Researcher: The target is the twitching motility protein PilT from an Actinomycetes bacterium.

Target sequence: MLAERLGAKVHVSAVTLAETLRGGPRDARVHSLVKSAVPHPVTPGLGRAAGELLGRTGRADAVDAIVAVTASGLGQRVRILTSDPDDLRALTAEMDGVSVVAV

Starting binder: MSKLEKKLKDASKDGIIDIIVEVPESKAFAQADDRVLKLLFKIDIGLSDKELNELYEKKGDKILDILIEAPKEASDENDAISKFLKLIQ

In silico complex, binder last:
Amino acid sequence: MLAERLGAKVHVSAVTLAETLRGGPRDARVHSLVKSAVPHPVTPGLGRAAGELLGRTGRADAVDAIVAVTASGLGQRVRILTSDPDDLRALTAEMDGVSVVAV
Amino acid sequence: MSKLEKKLKDASKDGIIDIIVEVPESKAFAQADDRVLKLLFKIDIGLSDKELNELYEKKGDKILDILIEAPKEASDENDAISKFLKLIQ
């Protein structure tokens, strides 16, 4: 990835892979994008943190909550690039160093 | 419109949804904003590994400066892509 050559670090949740990969030829582009990315499993601890986040924010989308909690664990200067930013912005509103980029 | 330009402008249509990016603590990236990150990821999802290698071989670390410059006067994301390709040549 060009992003990584320029010094950015790219992360992907296993839940995002489940949403995007279908076993067909379109998968090749997703595989190319994420092959050097840092993969994050959905651990029981992450699942509990995502559930607590949904409770605190009144939101319902567990997939977005998992992405938000994964991002919050990375520290500062973290961006979530998403085509549907509203839910993630609500979920990350209190997370220092995390912001959402609509793509 | 060139073939490369069309690829980049069409790149986000295929449902890549949530990517998490840690931006480095560098002076160059301190100037990067959301428009720069959008452009960078359009390039990464739109171009083949061969095309990305050719860009990097051509400009090296100057690519980030061009990514920062291209969106400054752009009217929208597609205009930023056009300006990027003009500057990279």

All structures and outcomes here are computed rather than measured, with each sequence change judged by how a prediction model rates the interface.

The first round is V21M/I43L/D44S. The binder's strand residue Val21 pairs backbones with target Arg79 and touches Leu81. In the binder's third helix, Ile43 grazes target Leu2, while Asp44 contacts target Met1 and Leu2 and hydrogen-bonds to the backbone of Leu2 and Ala3.

Modeller: This is a better predicted binder and becomes the working design. Met21 keeps the old contacts and reaches target Ala8, Leu43 settles against target Leu2, and Ser44 retains the bond to target Ala3. Fuller hydrophobic packing may explain the gain, though this round cannot apportion credit.

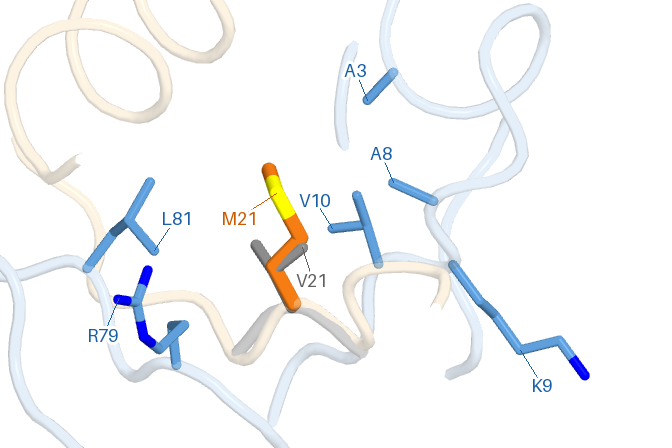
V21M near target Ala8, Arg79 and Leu81, with the old side chain gray, the new one orange and target residues blue. Each close-up shows one of several predicted models, with close polar atoms joined by dashes; the text counts only contacts that most of the models share.

Researcher: What about M21D/P24Y/L43V? Binder Met21 lies against target Ala8 and Leu81, loop residue Pro24 against target Gly7 and Ala8, and Leu43 against target Leu2.

Modeller: The set is predicted to destabilize the complex severely, and no reliable binding arrangement emerges. Burying aspartate among nonpolar groups is a plausible cost, but the other replacements may contribute.

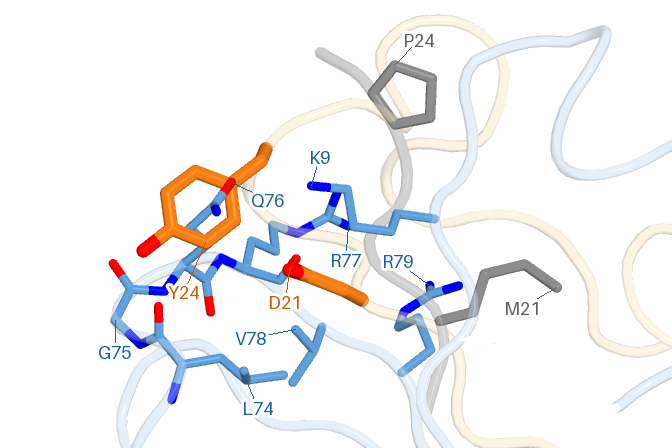
M21D and P24Y near target Lys9, Arg77 and Arg79, with the variant laid onto the earlier design's pose.

Researcher: Next is A11K/I20D/E22R. Binder Ala11, in a loop, touches target Arg29. On the binder's strand, Ile20 pairs with target His11 and covers Val67, Thr70, Ala71 and Val78, while Glu22 pairs with target Lys9 and hydrogen-bonds to His11 and Gln76.

Modeller: It is a far poorer predicted binder, with no trustworthy placement. Aspartate would face a largely nonpolar patch, and the new positive charges could repel target Arg29 and Lys9.

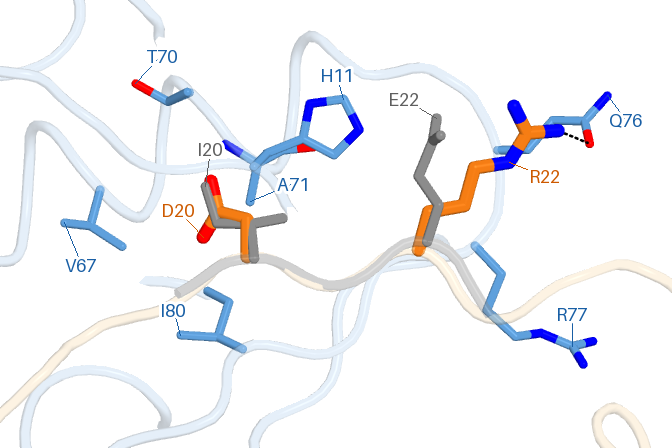
I20D and E22R near target His11, Val67, Thr70 and Ala71.

Researcher: And Y56I? Tyr56, in the binder's fourth helix, rests on target Leu2 and Arg5.

Modeller: That replacement is predicted to stabilize the complex and joins the working design. Ile56 keeps only the contact with target Arg5. Elsewhere, binder Met21 gains target Ala3 and binder Phe41 gains target Leu33, though some other contacts lapse. Perhaps the smaller side chain lets neighboring parts seat better.

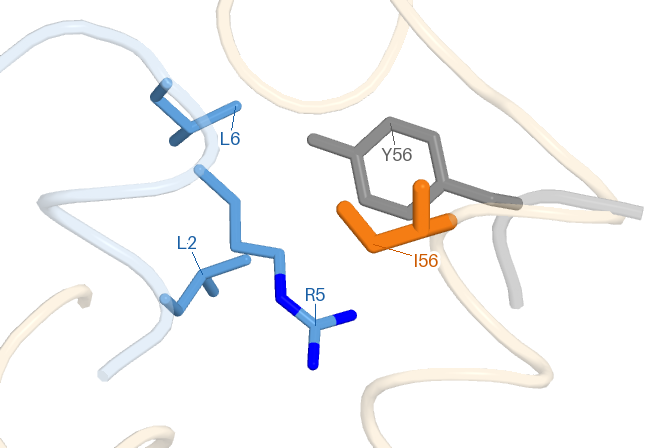
Y56I beside target Leu2, Arg5 and Leu6.

Researcher: What does M21V do? Binder Met21 now touches target Ala3, Ala8 and Leu81.

Modeller: The revertant is a poorer predicted binder, so methionine stays. Valine preserves the backbone pairing and the contact with target Leu81 but misses both alanines, suggesting that methionine's reach matters.

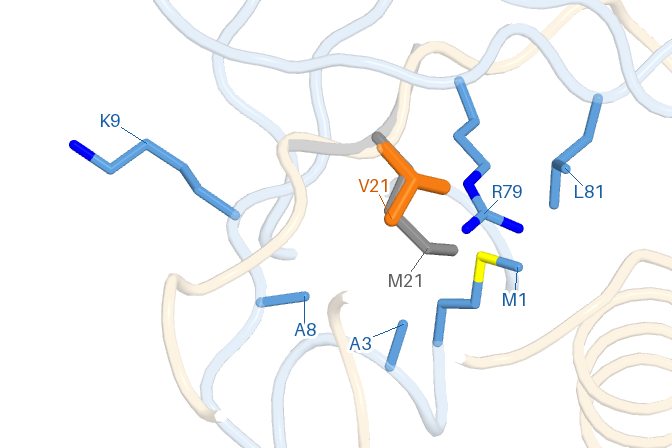
M21V among target Ala3, Ala8, Arg79 and Leu81.

Researcher: Take D18W/I20H/D49Q. The binder's loop residue Asp18 hydrogen-bonds to target Thr82, close to the like-charged Asp64. Binder Ile20 covers target Val67, Thr70 and Ala71, and helical Asp49 forms a salt bridge with target Lys35.

Modeller: The result is a much poorer predicted binder that finds no dependable pose. Added bulk, a more polar strand and removal of the bridging charge could each be responsible.

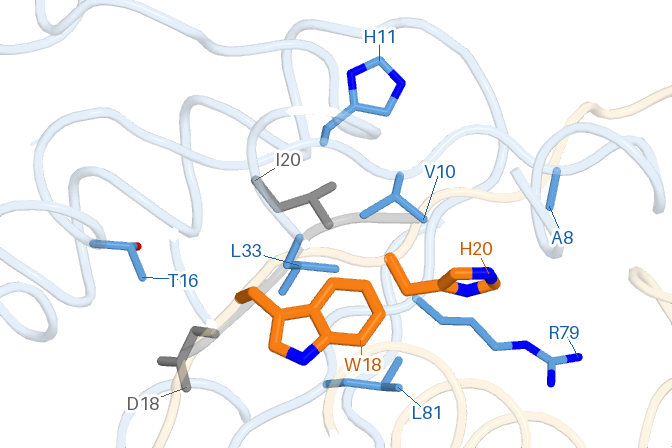
I20H and D18W with target Val10, His11, Thr16 and Leu81.

Researcher: How about L64I? Leu64, in the binder's fifth helix, only brushes target Leu6.

Modeller: It is predicted to destabilize the complex greatly. Ile64 actually makes fuller contact with target Leu6, so the contacts don't explain this. Branching near the backbone might disturb the binder's own helix packing.

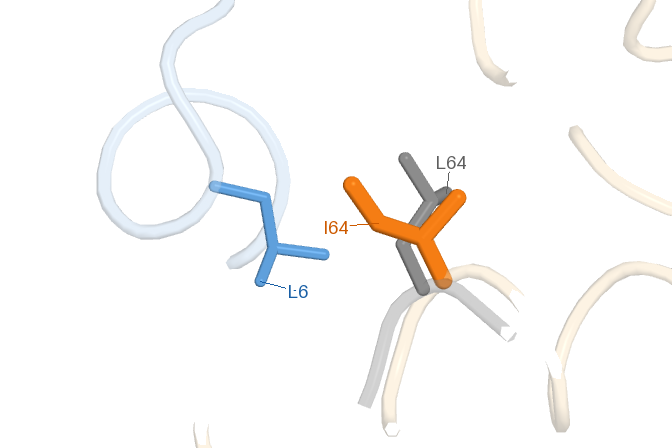
L64I next to target Leu6.

Researcher: Now K13E/V23I/D49N. In the binder's loops, Lys13 skims target Val103 and Val23 makes backbone hydrogen bonds with target Arg77. Binder Asp49 bridges to target Lys35.

Modeller: Together they give a far poorer predicted binder. Glu13 meets target Val103 and Ile23 leans on target Arg77 and Arg79, but neutral Asn49 loses the salt bridge and scarcely reaches target Ser32. That loss may matter, though it is not isolated.

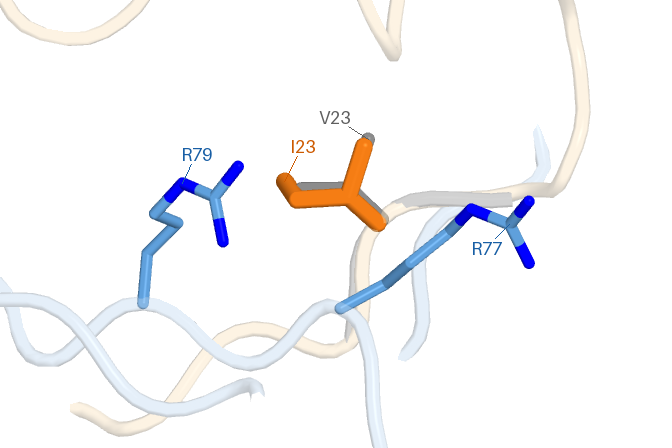
V23I beside target Arg77 and Arg79.

Researcher: What happens with S44A? Binder Ser44 touches target Met1 and hydrogen-bonds to the backbone of target Leu2.

Modeller: A large destabilization of the complex is predicted. Ala44 only glances off target Met1 and Leu33. Serine, like the original aspartate, can accept a hydrogen bond from exposed backbone at the start of the target's helix, so removing its hydroxyl probably removes an anchor.

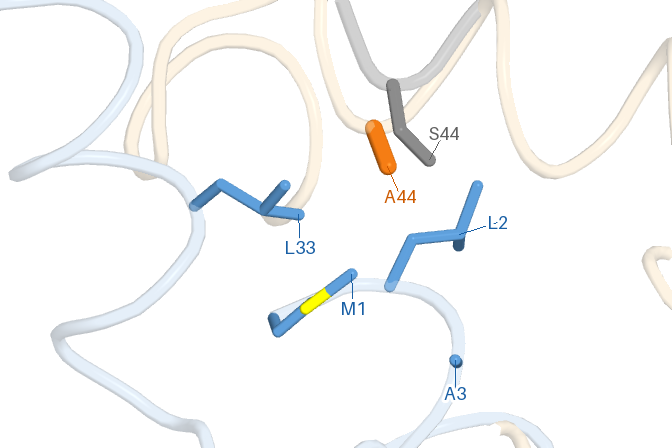
S44A near target Met1, Leu2, Ala3 and Leu33.

Researcher: And E25Y? The binder's loop residue Glu25 lies along target Arg77 and forms a salt bridge with it.

Modeller: Tyrosine makes it a poorer predicted binder. The ring still touches that arginine, but contact apparently cannot substitute for charge pairing.

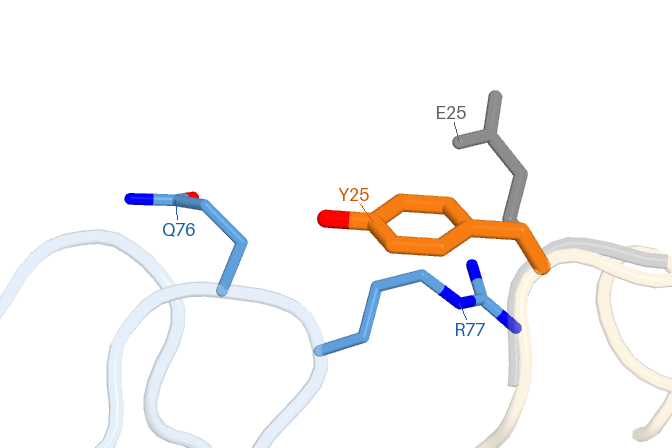
E25Y by target Gln76 and Arg77.

Researcher: Consider L52N. Leu52, in the binder's fourth helix, sits against target Leu2.

Modeller: This is predicted to destabilize the complex substantially. Asn52 hardly reaches the target leucine, and a short polar amide is probably ill suited to covering it.

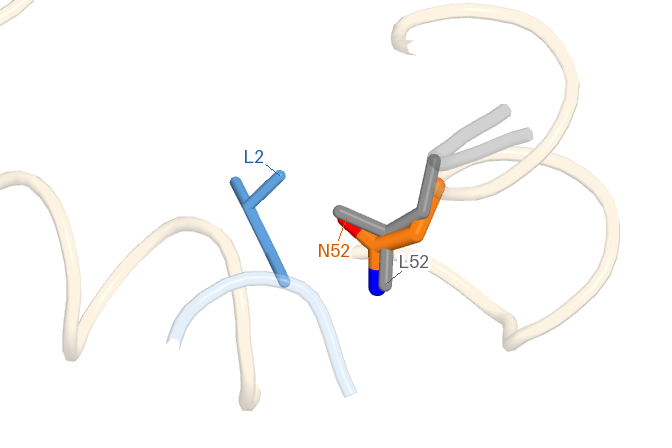
L52N beside target Leu2.

Researcher: What of D14E/I20Q/L43I? The binder's loop residue Asp14 has no steady partner, Ile20 spans target His11, Val67, Thr70 and Ala71, and Leu43 touches target Leu2.

Modeller: The combination is a poorer predicted binder. Glu14 gains a salt bridge with target Arg29, and Ile43 still meets target Leu2. Gln20 keeps its backbone pairing, but its side chain retains only target Ala71. That lost packing may outweigh the new bridge.

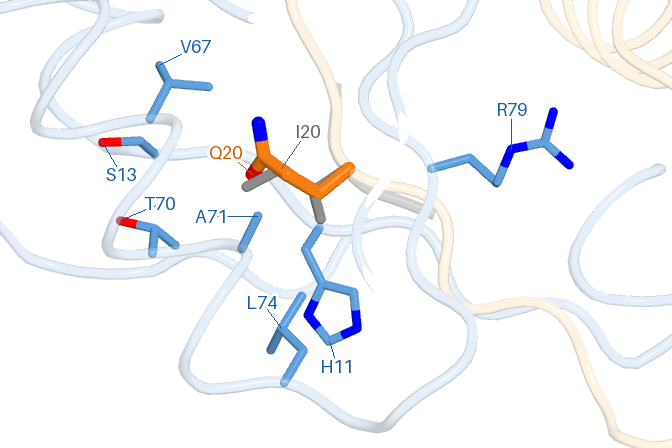
I20Q facing target His11, Val67, Thr70 and Ala71.

Researcher: Next comes D18E/M21F/F41L. Binder Asp18 bonds to target Thr82, Met21 touches target Ala3, Ala8 and Leu81, and helical Phe41 contacts target Met1, Leu33, Leu81 and Val103.

Modeller: These are predicted to destabilize the complex strongly. Glu18 loses the bond and sits near target Glu19 as well as Asp64, inviting repulsion. Phe21 trades the target alanines for Val10, and Leu41 loses target Met1. Any of these could contribute.

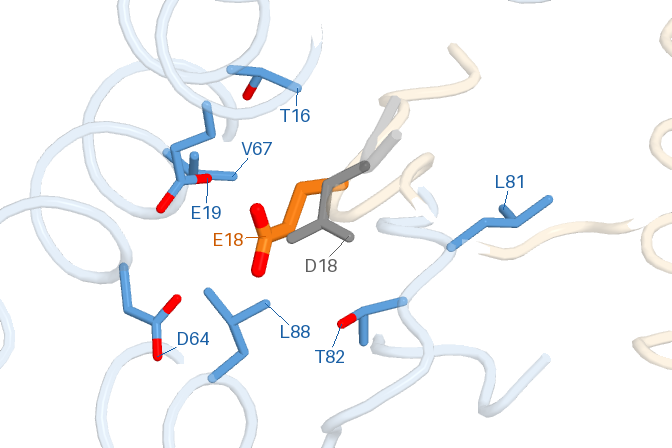
D18E among target Glu19, Asp64, Val67 and Thr82.

Researcher: How does I20N/E22W/L37F fare? Binder Ile20 and Glu22 pair with target His11 and Lys9 respectively, and helical Leu37 touches target Arg79 and Val101.

Modeller: It is a poorer predicted binder, and the pose moves. Asn20 now pairs with target Leu81 and Trp22 with target Arg79, while Phe37 keeps leucine's partners. The strand appears to slip out of register, perhaps to bury tryptophan against target Met1, Ala3, Val10 and Leu81.

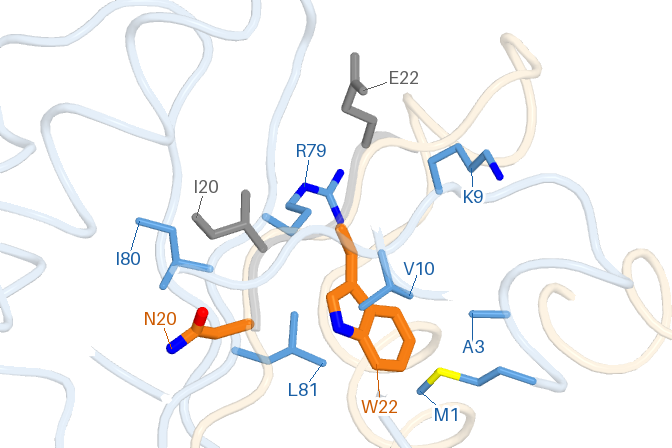
E22W and I20N with target Met1, Val10, Arg79 and Leu81.

Researcher: And L37H alone? Binder Leu37 lies across target Arg79 and Val101.

Modeller: Histidine yields a much poorer predicted binder. It hydrogen-bonds to target Arg79 but gives up Val101, suggesting that a polar bond compensates poorly for nonpolar coverage here.

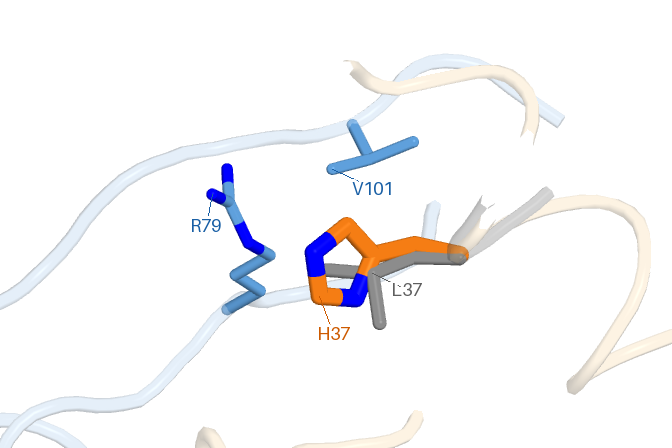
L37H near target Arg79 and Val101.

Researcher: What about I45Q? Ile45, in the binder's third helix, rests against target Arg29 and Leu33.

Modeller: The replacement is predicted to destabilize the complex. Gln45 loses target Leu33 and only skims Arg29, probably because its amide fits that hydrophobic surface less well.

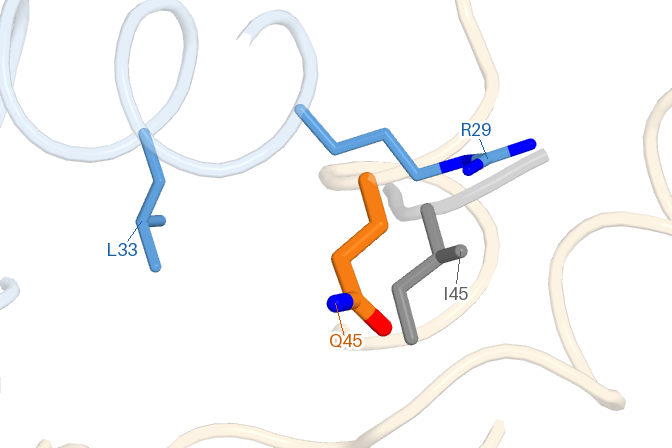
I45Q beside target Arg29 and Leu33.

Researcher: Then I17N? The binder's loop residue Ile17 nestles among target Thr16, Leu17, Thr20 and Val30.

Modeller: That gives a poorer predicted binder. Asn17 exchanges those contacts for a hydrogen bond to target Ser83, which seems not to repay the lost burial.

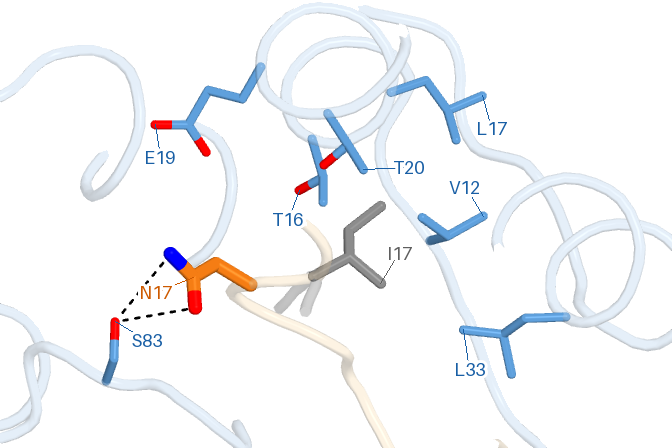
I17N with target Thr16, Leu17, Thr20 and Ser83.

Researcher: And I20W/P24T/L37M? Binder Ile20 covers target Val67, Thr70 and Ala71, Pro24 touches target Gly7 and Ala8, and Leu37 meets target Arg79 and Val101.

Modeller: The variant is a far poorer predicted binder, with an altered pose. Trp20 moves to target Val10 and Leu81, leaving binder Met21 to pair with target His11. Thr24 bonds to the backbone of target Gly7, and Met37 swaps target Val101 for Leu81. Tryptophan may be too large for isoleucine's site, though its effect is not isolated.

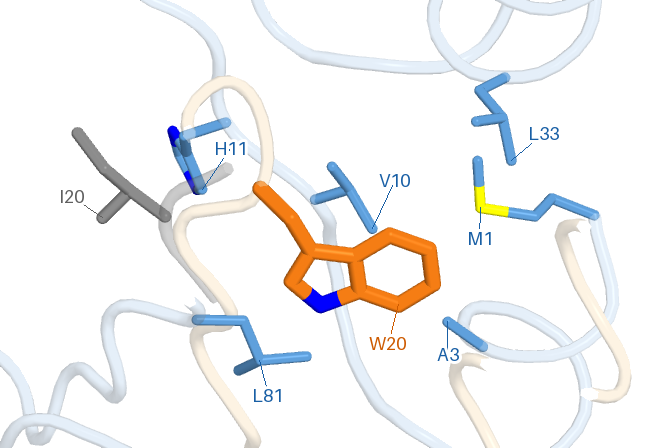
I20W near target Val10, His11 and Leu81, with the old binder laid onto the new pose.

Researcher: Which design comes out best overall?

Modeller: The working design carrying V21M/I43L/D44S/Y56I, a far better predicted binder than the start, with a confidently modelled interface.

Final sequence: MSKLEKKLKDASKDGIIDIIMEVPESKAFAQADDRVLKLLFKLSIGLSDKELNELIEKKGDKILDILIEAPKEASDENDAISKFLKLIQ

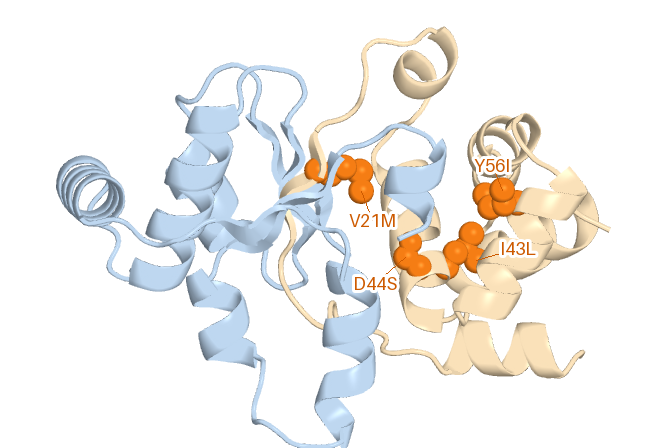
The final complex, with the target pale blue, the binder pale orange and side chains differing from the start as orange spheres.

Researcher: So what does this target want from a binder?

Modeller: The predictions favor a strand and adjoining loop, binder positions 19 to 23, pairing with target Lys9 and His11 on one side and Arg77, Arg79 and Leu81 on the other. Position 21 suits long, flexible methionine. Isoleucine looks preferable at 20, although every alternative came with other replacements.

Around the strand, they favor hydrophobic binder side chains: Ile17 by target Leu17 and Val30, Leu37 by target Val101, Ile45 by target Leu33, and Leu52 by target Leu2. Isoleucine is preferred to tyrosine at 56, and leucine to isoleucine at 64. The best-supported polar anchors are binder Ser44 on the target's N-terminal backbone and binder Glu25 against target Arg77. Evidence for binder Asp18 and Asp49 is less direct.

The predictions argue against polar residues at the hydrophobic sites, removal of those anchors, and bulky strand replacements that may shift the pairing, even when a new hydrogen bond or salt bridge comes in exchange.